# Side-chain swaps in a nanobody against a Dabb family protein

The target is a Dabb family protein from Undibacterium.

Target sequence: MLGHIAAFSHHVLFCLKRPDSSEDRAQLLAALHALAQIEVVRGMHISLPAAPGHDPVVDRNYDLSLLLFFDSIEDEKTYQSHALHQKFIQENAALLGSVRVFDSFSQNSN

Starting nanobody, numbered sequentially along the chain: QVQLVESGGGLVQAGGSLRLSCAASGSISNAVMLGWYRQAPGKQRELVAAIFLGTYIKYADSVKGRFTLSRDNAKNTVYLQMNSLKPEDTAVYYCNVDRGGDYWGQGTQVTVSS

Backbone model:
């Protein structure tokens, strides 16, 4: 979709410590949805890797993806310090084996 | 497997500064947590500063505004800049990384004289 995109994106790819645990995946997924309550979050996309890869350029080495959109990098900082974000870390970080984080400024024209 | 080597500790007068470094033998860019703990004689080990999930930095209340955590992923190194040091900051400082497992350095002594 081409159009107005918020100025800043925060994209996290999560690998579970126990990727075969459906309970851990369900817990993480529910916890990610709760982050939508943070007012500075302008958009949220929570996803799984797409169907089994047949194109080697497609990186499928993660269990869950969180893509967040903000109006500014300052709003993303507000998100990180928010009590709900701190609660998310406190309750769920032990489920995670690794993370990759990609923060980006939009280059789209309005 | 990640090996961690701390450096930068030493003896410093109150009000002084030190910079701790923790060199990792492997990539730390995807760590769930990386940072520093400390343990003073007769006390429990406590969190000093850590980066969680790549971006969220938490500091112990006692060090906020005085200590700054940073990292250089290209060098696989975590830093702790410690300013306005107090005798209460005297402790062994340990580097800690959580990446598929819990890894610790052997510690570096920081001693702050009054």
């Amino acid at each position: 979709m081409l159009g107005h995109i918020a100025a800043f994106s925060h994209h996290v790819l999560f690998c579970l410590k126990r990727p075969d645990s459906s309970e851990d995946r369900a817990q993480l997924l529910a916890a990610l949805h709760a982050l939508a309550q943070i007012e500075v979050v302008r958009g949220m996309h929570i996803s799984l890797p797409a169907a089994p890869g047949h194109d080697p350029v497609v990186d499928r080495n993660y269990d869950l993806s969180l893509l967040l959109f903000f109006d500014s990098i300052e709003d993303e900082k507000t998100y990180q310090s928010h009590a709900l974000h701190q609660k998310f870390i406190q309750e769920n970080a032990a489920l995670l084996g690794s993370v990759r984080v990609f923060d980006s400024f939009s280059q789209n024209s309005n | 497997q990640v090996q961690l080597v701390e450096s930068g500790g030493g003896l410093v007068q109150a009000g002084g500064s030190l910079r701790l470094s923790c060199a990792a033998s492997g990539s730390i860019s995807n760590a769930v947590m990386l940072g520093w703990y400390r343990q003073a004689p007769g006390k429990q080990r406590e969190l000093v500063a850590a980066i969680f999930l790549g971006t969220y930095i938490k500091y112990a209340d006692s060090v906020k505004g005085r200590f700054t955590l940073s990292r250089d992923n290209a060098k696989n190194t975590v830093y702790l800049q410690m300013n306005s040091l107090k005798p209460e900051d005297t402790a062994v400082y340990y580097c800690n990384v959580d990446r598929g497992g819990d890894y610790w350095g052997q510690g570096t002594q920081v001693t702050v004289s009054s």

All structures and outcomes here come from computational predictions of the binding interface, not from measurements.

## 1. L53F

The first candidate enlarged the binder's L53, in CDR2. Its contacts were unknown because the starting design could not be placed reliably on the target. The L53F variant was predicted to perform worse than this starting baseline. It also lacked a reliable placement, so no contacts explained the loss.

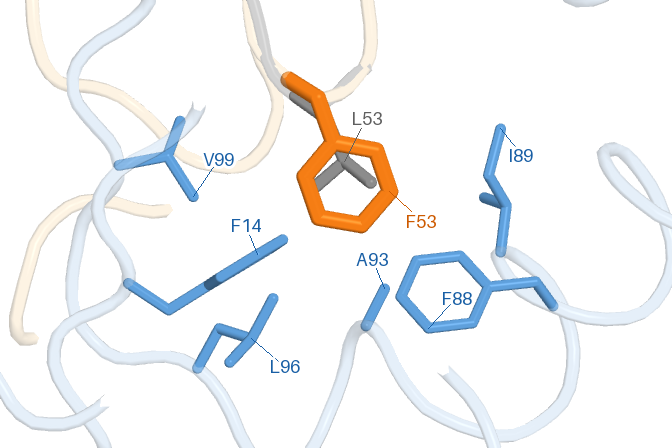
L53F near target F88, I89 and L96, with the old side chain gray, the new one orange and target residues blue. These views use one predicted model apiece and draw its polar contacts as dashes; the description keeps to bonds found in a majority of the models.

## 2. G100F

This swap put an aromatic ring on CDR3 at G100, whose contacts were likewise unknown. With G100F, the binder ended up with better predicted binding, and this became the baseline.

F100 rested against target K17 and the strand residues G97 and S98, and its backbone hydrogen-bonded to that of G97. The ring probably supplied contact surface, while replacing a flexible glycine may have steadied the loop.

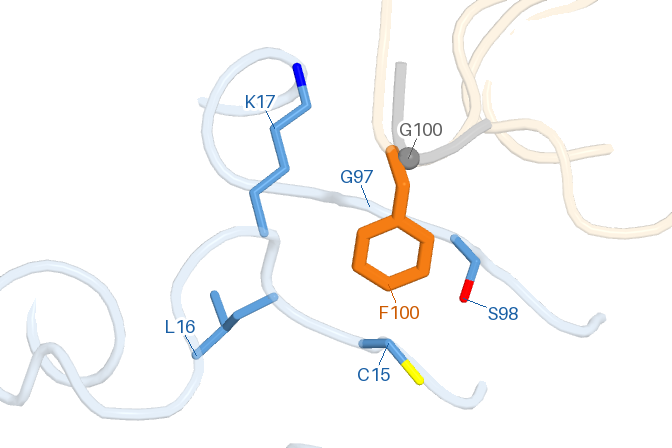
G100F beside target K17, G97 and S98.

## 3. A31L

The binder's A31, in CDR1, only grazed target V99. Carrying A31L, the binder was severely impaired in predicted binding. It no longer had a dependable pose. So light a contact explained little, though leucine may have disturbed the loop's shape.

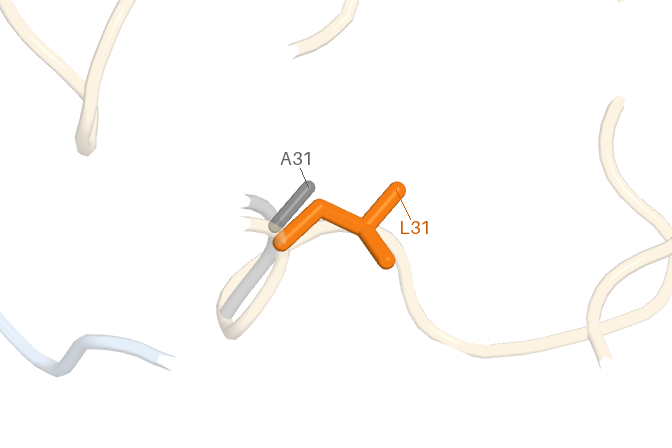
A31L overlaid on the baseline pose, with no target residue close enough to draw.

## 4. Y56L

In CDR2, Y56 lay against the target's helical residues Q80, H85, Q86 and I89 and hydrogen-bonded to Q86. The Y56L variant was predicted to perform worse than the baseline. Its placement became uncertain, plausibly because leucine offers neither a broad ring nor a hydrogen-bonding group to this largely polar patch.

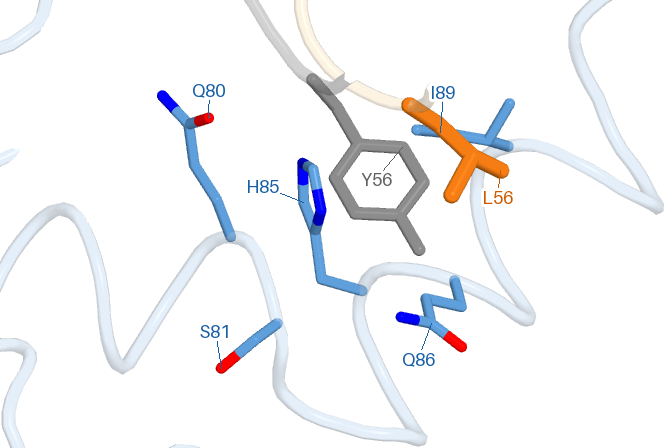
Y56L among target Q80, H85, Q86 and I89.

## 5. T55H

The neighboring T55 hydrogen-bonded to target Q80 and touched V101. As for T55H, the binder was expected to bind about as well as before, and threonine stayed.

H55 leaned on Q80 without the hydrogen bond or the V101 contact, and the binder's Y56 lost touch with Q80. The new ring may have made up for those losses.

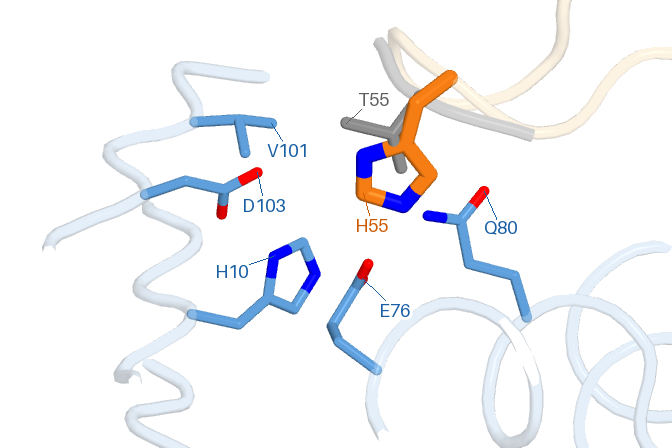
T55H near target Q80 and V101.

## 6. S29G

S29, in CDR1, brushed target V99. Carrying S29G, the binder was essentially unchanged in predicted binding, so the swap was not kept. Glycine made the same faint contact, and the binder's N30 gained one with target S98. The serine side chain apparently contributed little.

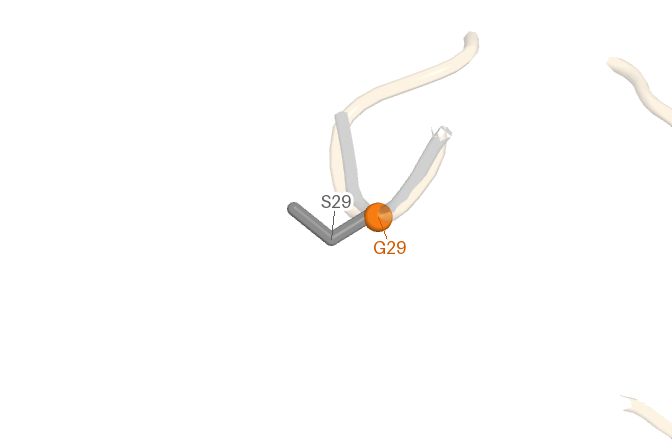
S29G, with no target residue within drawing range.

## 7. F100L

The binder's F100 met target K17, G97 and S98, with a backbone hydrogen bond to G97. The F100L variant was predicted to perform far worse than the baseline. No trustworthy pose remained, suggesting that hydrophobicity alone was insufficient and that the ring's size or flat shape mattered.

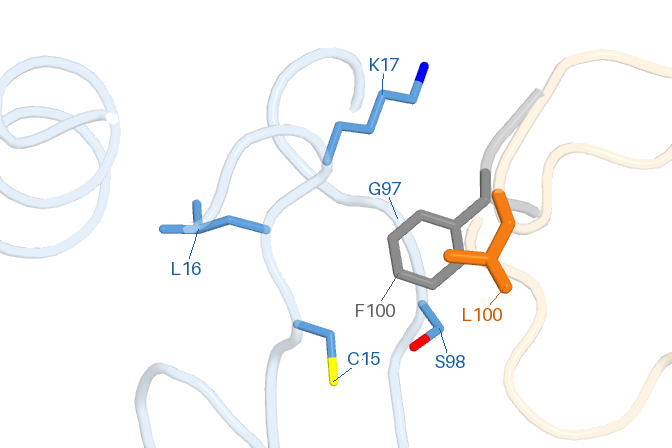
F100L beside target K17, G97 and S98.

## 8. Y56K

This candidate put lysine in place of Y56, which covered target Q80, H85, Q86 and I89 and hydrogen-bonded to Q86. With Y56K, predicted binding ended up much worse, and the binder could not be placed with confidence.

Lysine can donate hydrogen bonds, but it is flexible and charged. Since leucine had also fared poorly, the patch seemed to favor tyrosine's rigid ring with its polar tip.

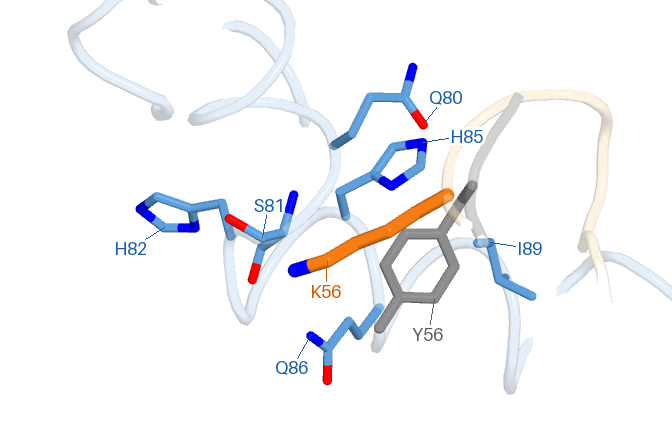
Y56K overlaid on the baseline pose, near target Q80, H85, Q86 and I89.

## 9. S29V

Here valine replaced S29, which had only a glancing contact with target V99. Carrying S29V, the binder was heavily impaired in predicted binding and lost its defined pose. The contacts did not account for this. Given that glycine was tolerated, valine's branching next to the backbone may have strained CDR1.

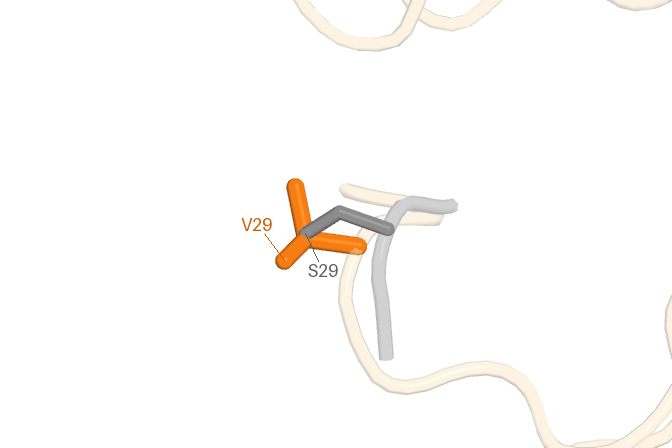
S29V overlaid on the baseline pose, with no target residue near enough to show.

## 10. V32Y

V32, in CDR1, nestled against target A93, L96, G97 and S98. The V32Y variant was predicted to perform far worse than the baseline. Its placement was unreliable, probably because tyrosine was too bulky for a space that valine already filled.

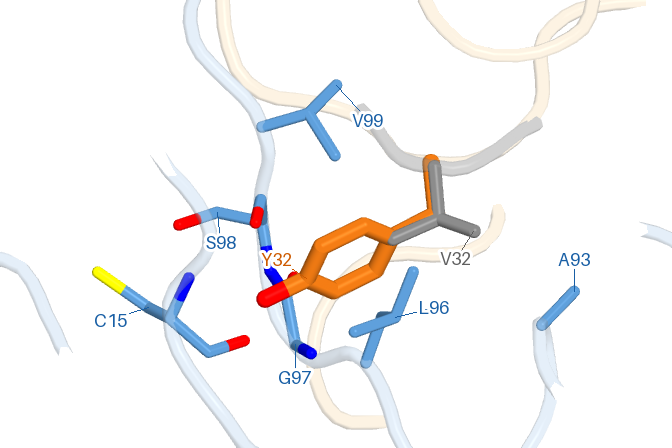
V32Y overlaid on the baseline pose, near target A93, L96, G97 and S98.

## 11. G101D

The binder's G101, in CDR3, lightly touched target K17. With G101D, the binder ended up with better predicted binding, and the baseline became G100F+G101D.

D101 made no persistent contact with the target, so the contacts left the gain unexplained. Aspartate may have stiffened the loop or offered a loose attraction to the positive K17.

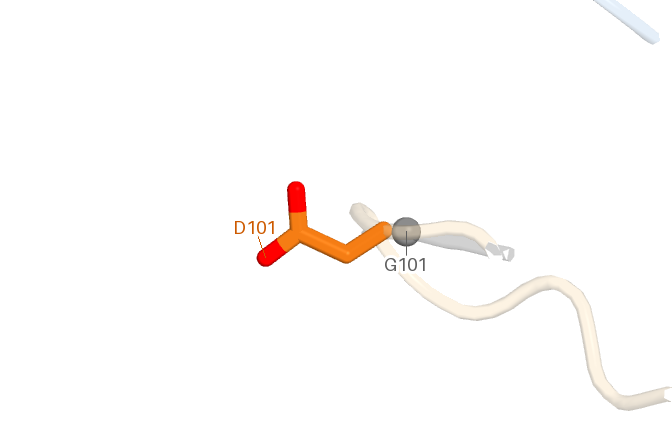
G101D, with no target residue close enough to draw.

## 12. L53V

In this baseline, the binder's L53 sat against the target's hydrophobic helix residues F88 and I89. Carrying L53V, the binder was greatly impaired in predicted binding and had no credible pose.

Valine was probably too short to reach the patch. Phenylalanine had also lost ground, although in a design with no settled pose, so leucine's particular size and shape may matter.

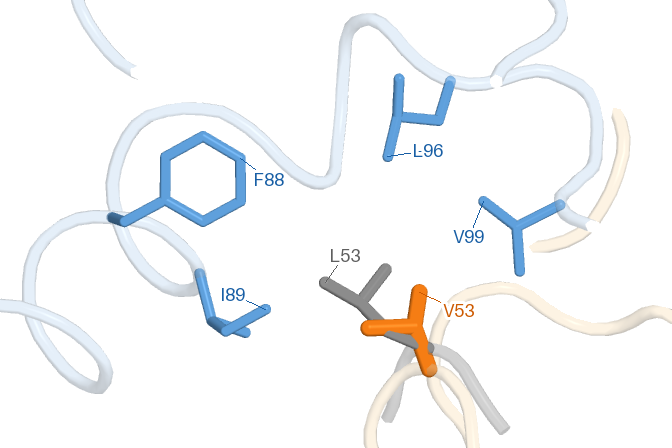
L53V facing target F88 and I89.

## 13. F100N

This swap put a small polar side chain in place of F100, which contacted target K17, G97 and S98. The F100N variant was predicted to perform worse than the baseline.

N100 kept both the contact and the backbone hydrogen bond with G97, but lost K17 and S98. The ring's wider coverage seemed to add something that the hydrogen bond could not supply alone.

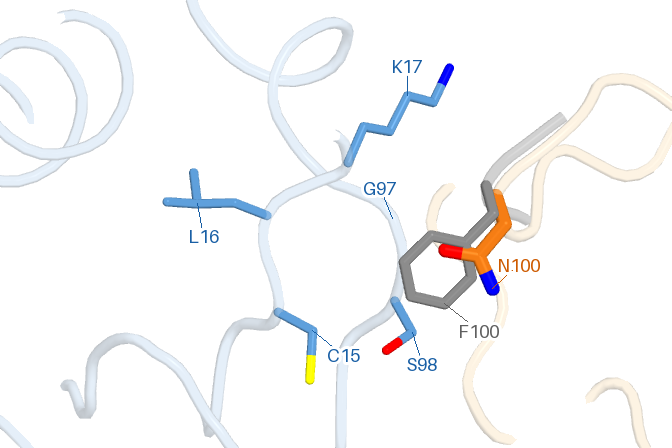
F100N beside target K17, G97 and S98.

## 14. R99L

The binder's R99, in CDR3, skimmed target G97. As for R99L, the binder was expected to bind better, making R99L+G100F+G101D the baseline.

L99 settled against target S98, and the binder's N30 gained contact with target V99. A shorter, uncharged side chain may have let both loops fit the strand more closely. Removing a positive charge from the loop that faces K17 may also have helped.

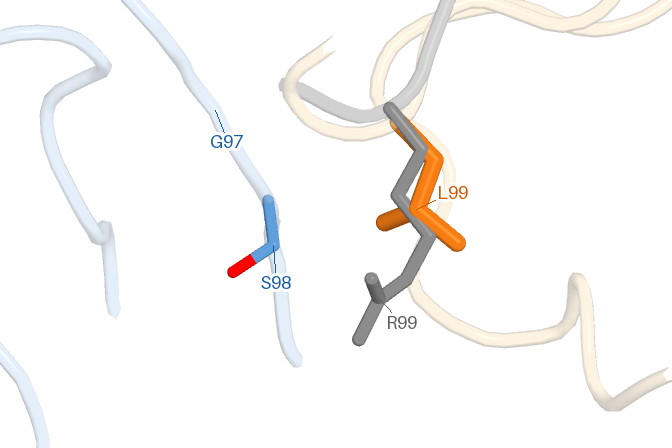
R99L beside target G97 and S98.

## 15. S29R

Arginine was tried at S29, still in marginal contact with target V99. Carrying S29R, the binder was about level with the baseline in predicted binding, and serine stayed.

R29 had no lasting target contact and presumably pointed into solvent. With both glycine and arginine tolerated, branching looked a likelier cause of valine's effect than size.

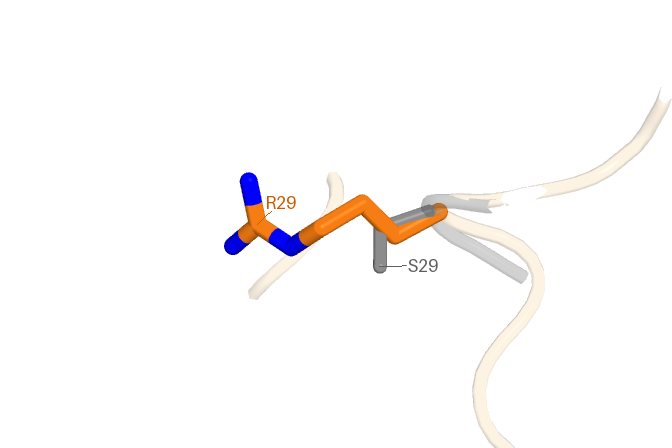
S29R, with no target residue within drawing range.

## 16. F100N

Asparagine was tested again, now next to L99. In this baseline, F100 touched target C15, G97 and S98 and hydrogen-bonded to the G97 backbone. The F100N variant was predicted to perform worse than the baseline. Only the backbone hydrogen bond survived, again pointing to the value of the ring.

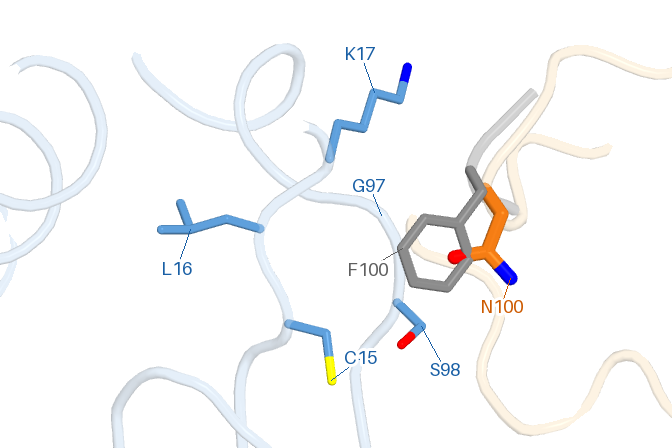
F100N near target C15, G97 and S98.

## 17. L34V

L34, in CDR1, had no consistent contact with the target. With L34V, predicted binding ended up about the same, and the swap was not adopted. V34 made no regular contact either, consistent with a position outside the interface that tolerates a smaller hydrophobic residue.

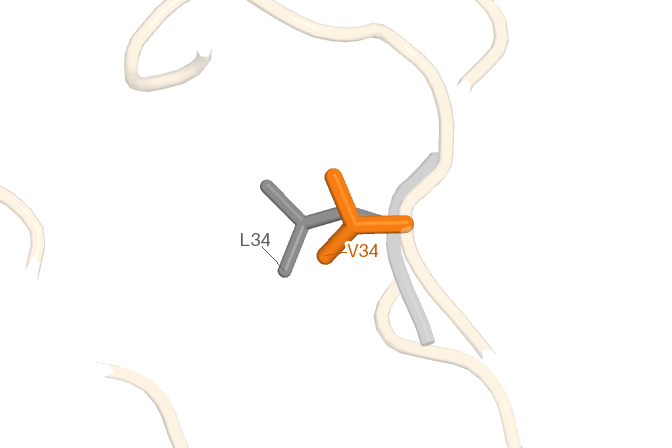
L34V, with no target residue near enough to show.

## What the predictions favor for this target

The best design was R99L+G100F+G101D. It was predicted to bind far better than the start, with moderate confidence in its modelled interface.

Final sequence: QVQLVESGGGLVQAGGSLRLSCAASGSISNAVMLGWYRQAPGKQRELVAAIFLGTYIKYADSVKGRFTLSRDNAKNTVYLQMNSLKPEDTAVYYCNVDLFDDYWGQGTQVTVSS

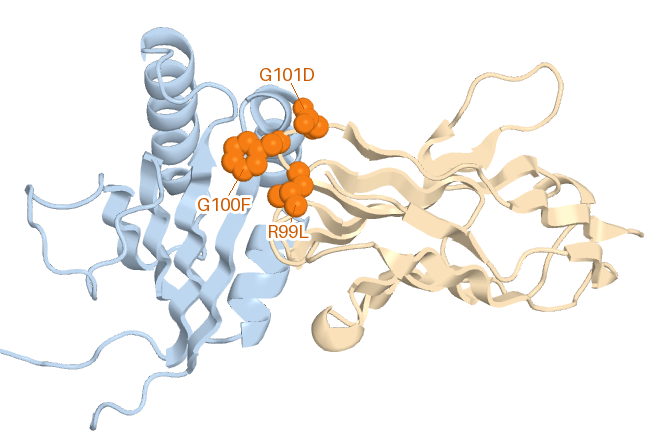
The final complex, with the target pale blue, the binder pale orange and the side chains that differ from the start as orange spheres.

The predictions favored a binder that gripped two neighboring surfaces. Along the target's strand, the binder's F100 and N30 made backbone hydrogen bonds to G97 and V99, respectively. Position 100 favored an aromatic ring covering target C15, G97 and S98. Position 99 preferred leucine to arginine, and position 32 suited a compact valine against target L96, G97 and S98. The binder's D98, never varied, formed a salt bridge with target K17, while aspartate at 101 helped without a steady contact.

On the target's helical surface, CDR2 supplied hydrophobic contacts: L53 with F88 and I89, and the unvaried F52 with I89. Position 56 favored tyrosine, which spanned target Q80, H85, Q86 and I89 and hydrogen-bonded to Q86. T55 hydrogen-bonded to target Q80, though histidine served about as well.

The predictions argued against losing the rings at binder positions 56 and 100, resizing L53, adding bulk at 31 or 32, or placing valine at 29. Glycine or arginine at 29 and valine at 34 made little difference.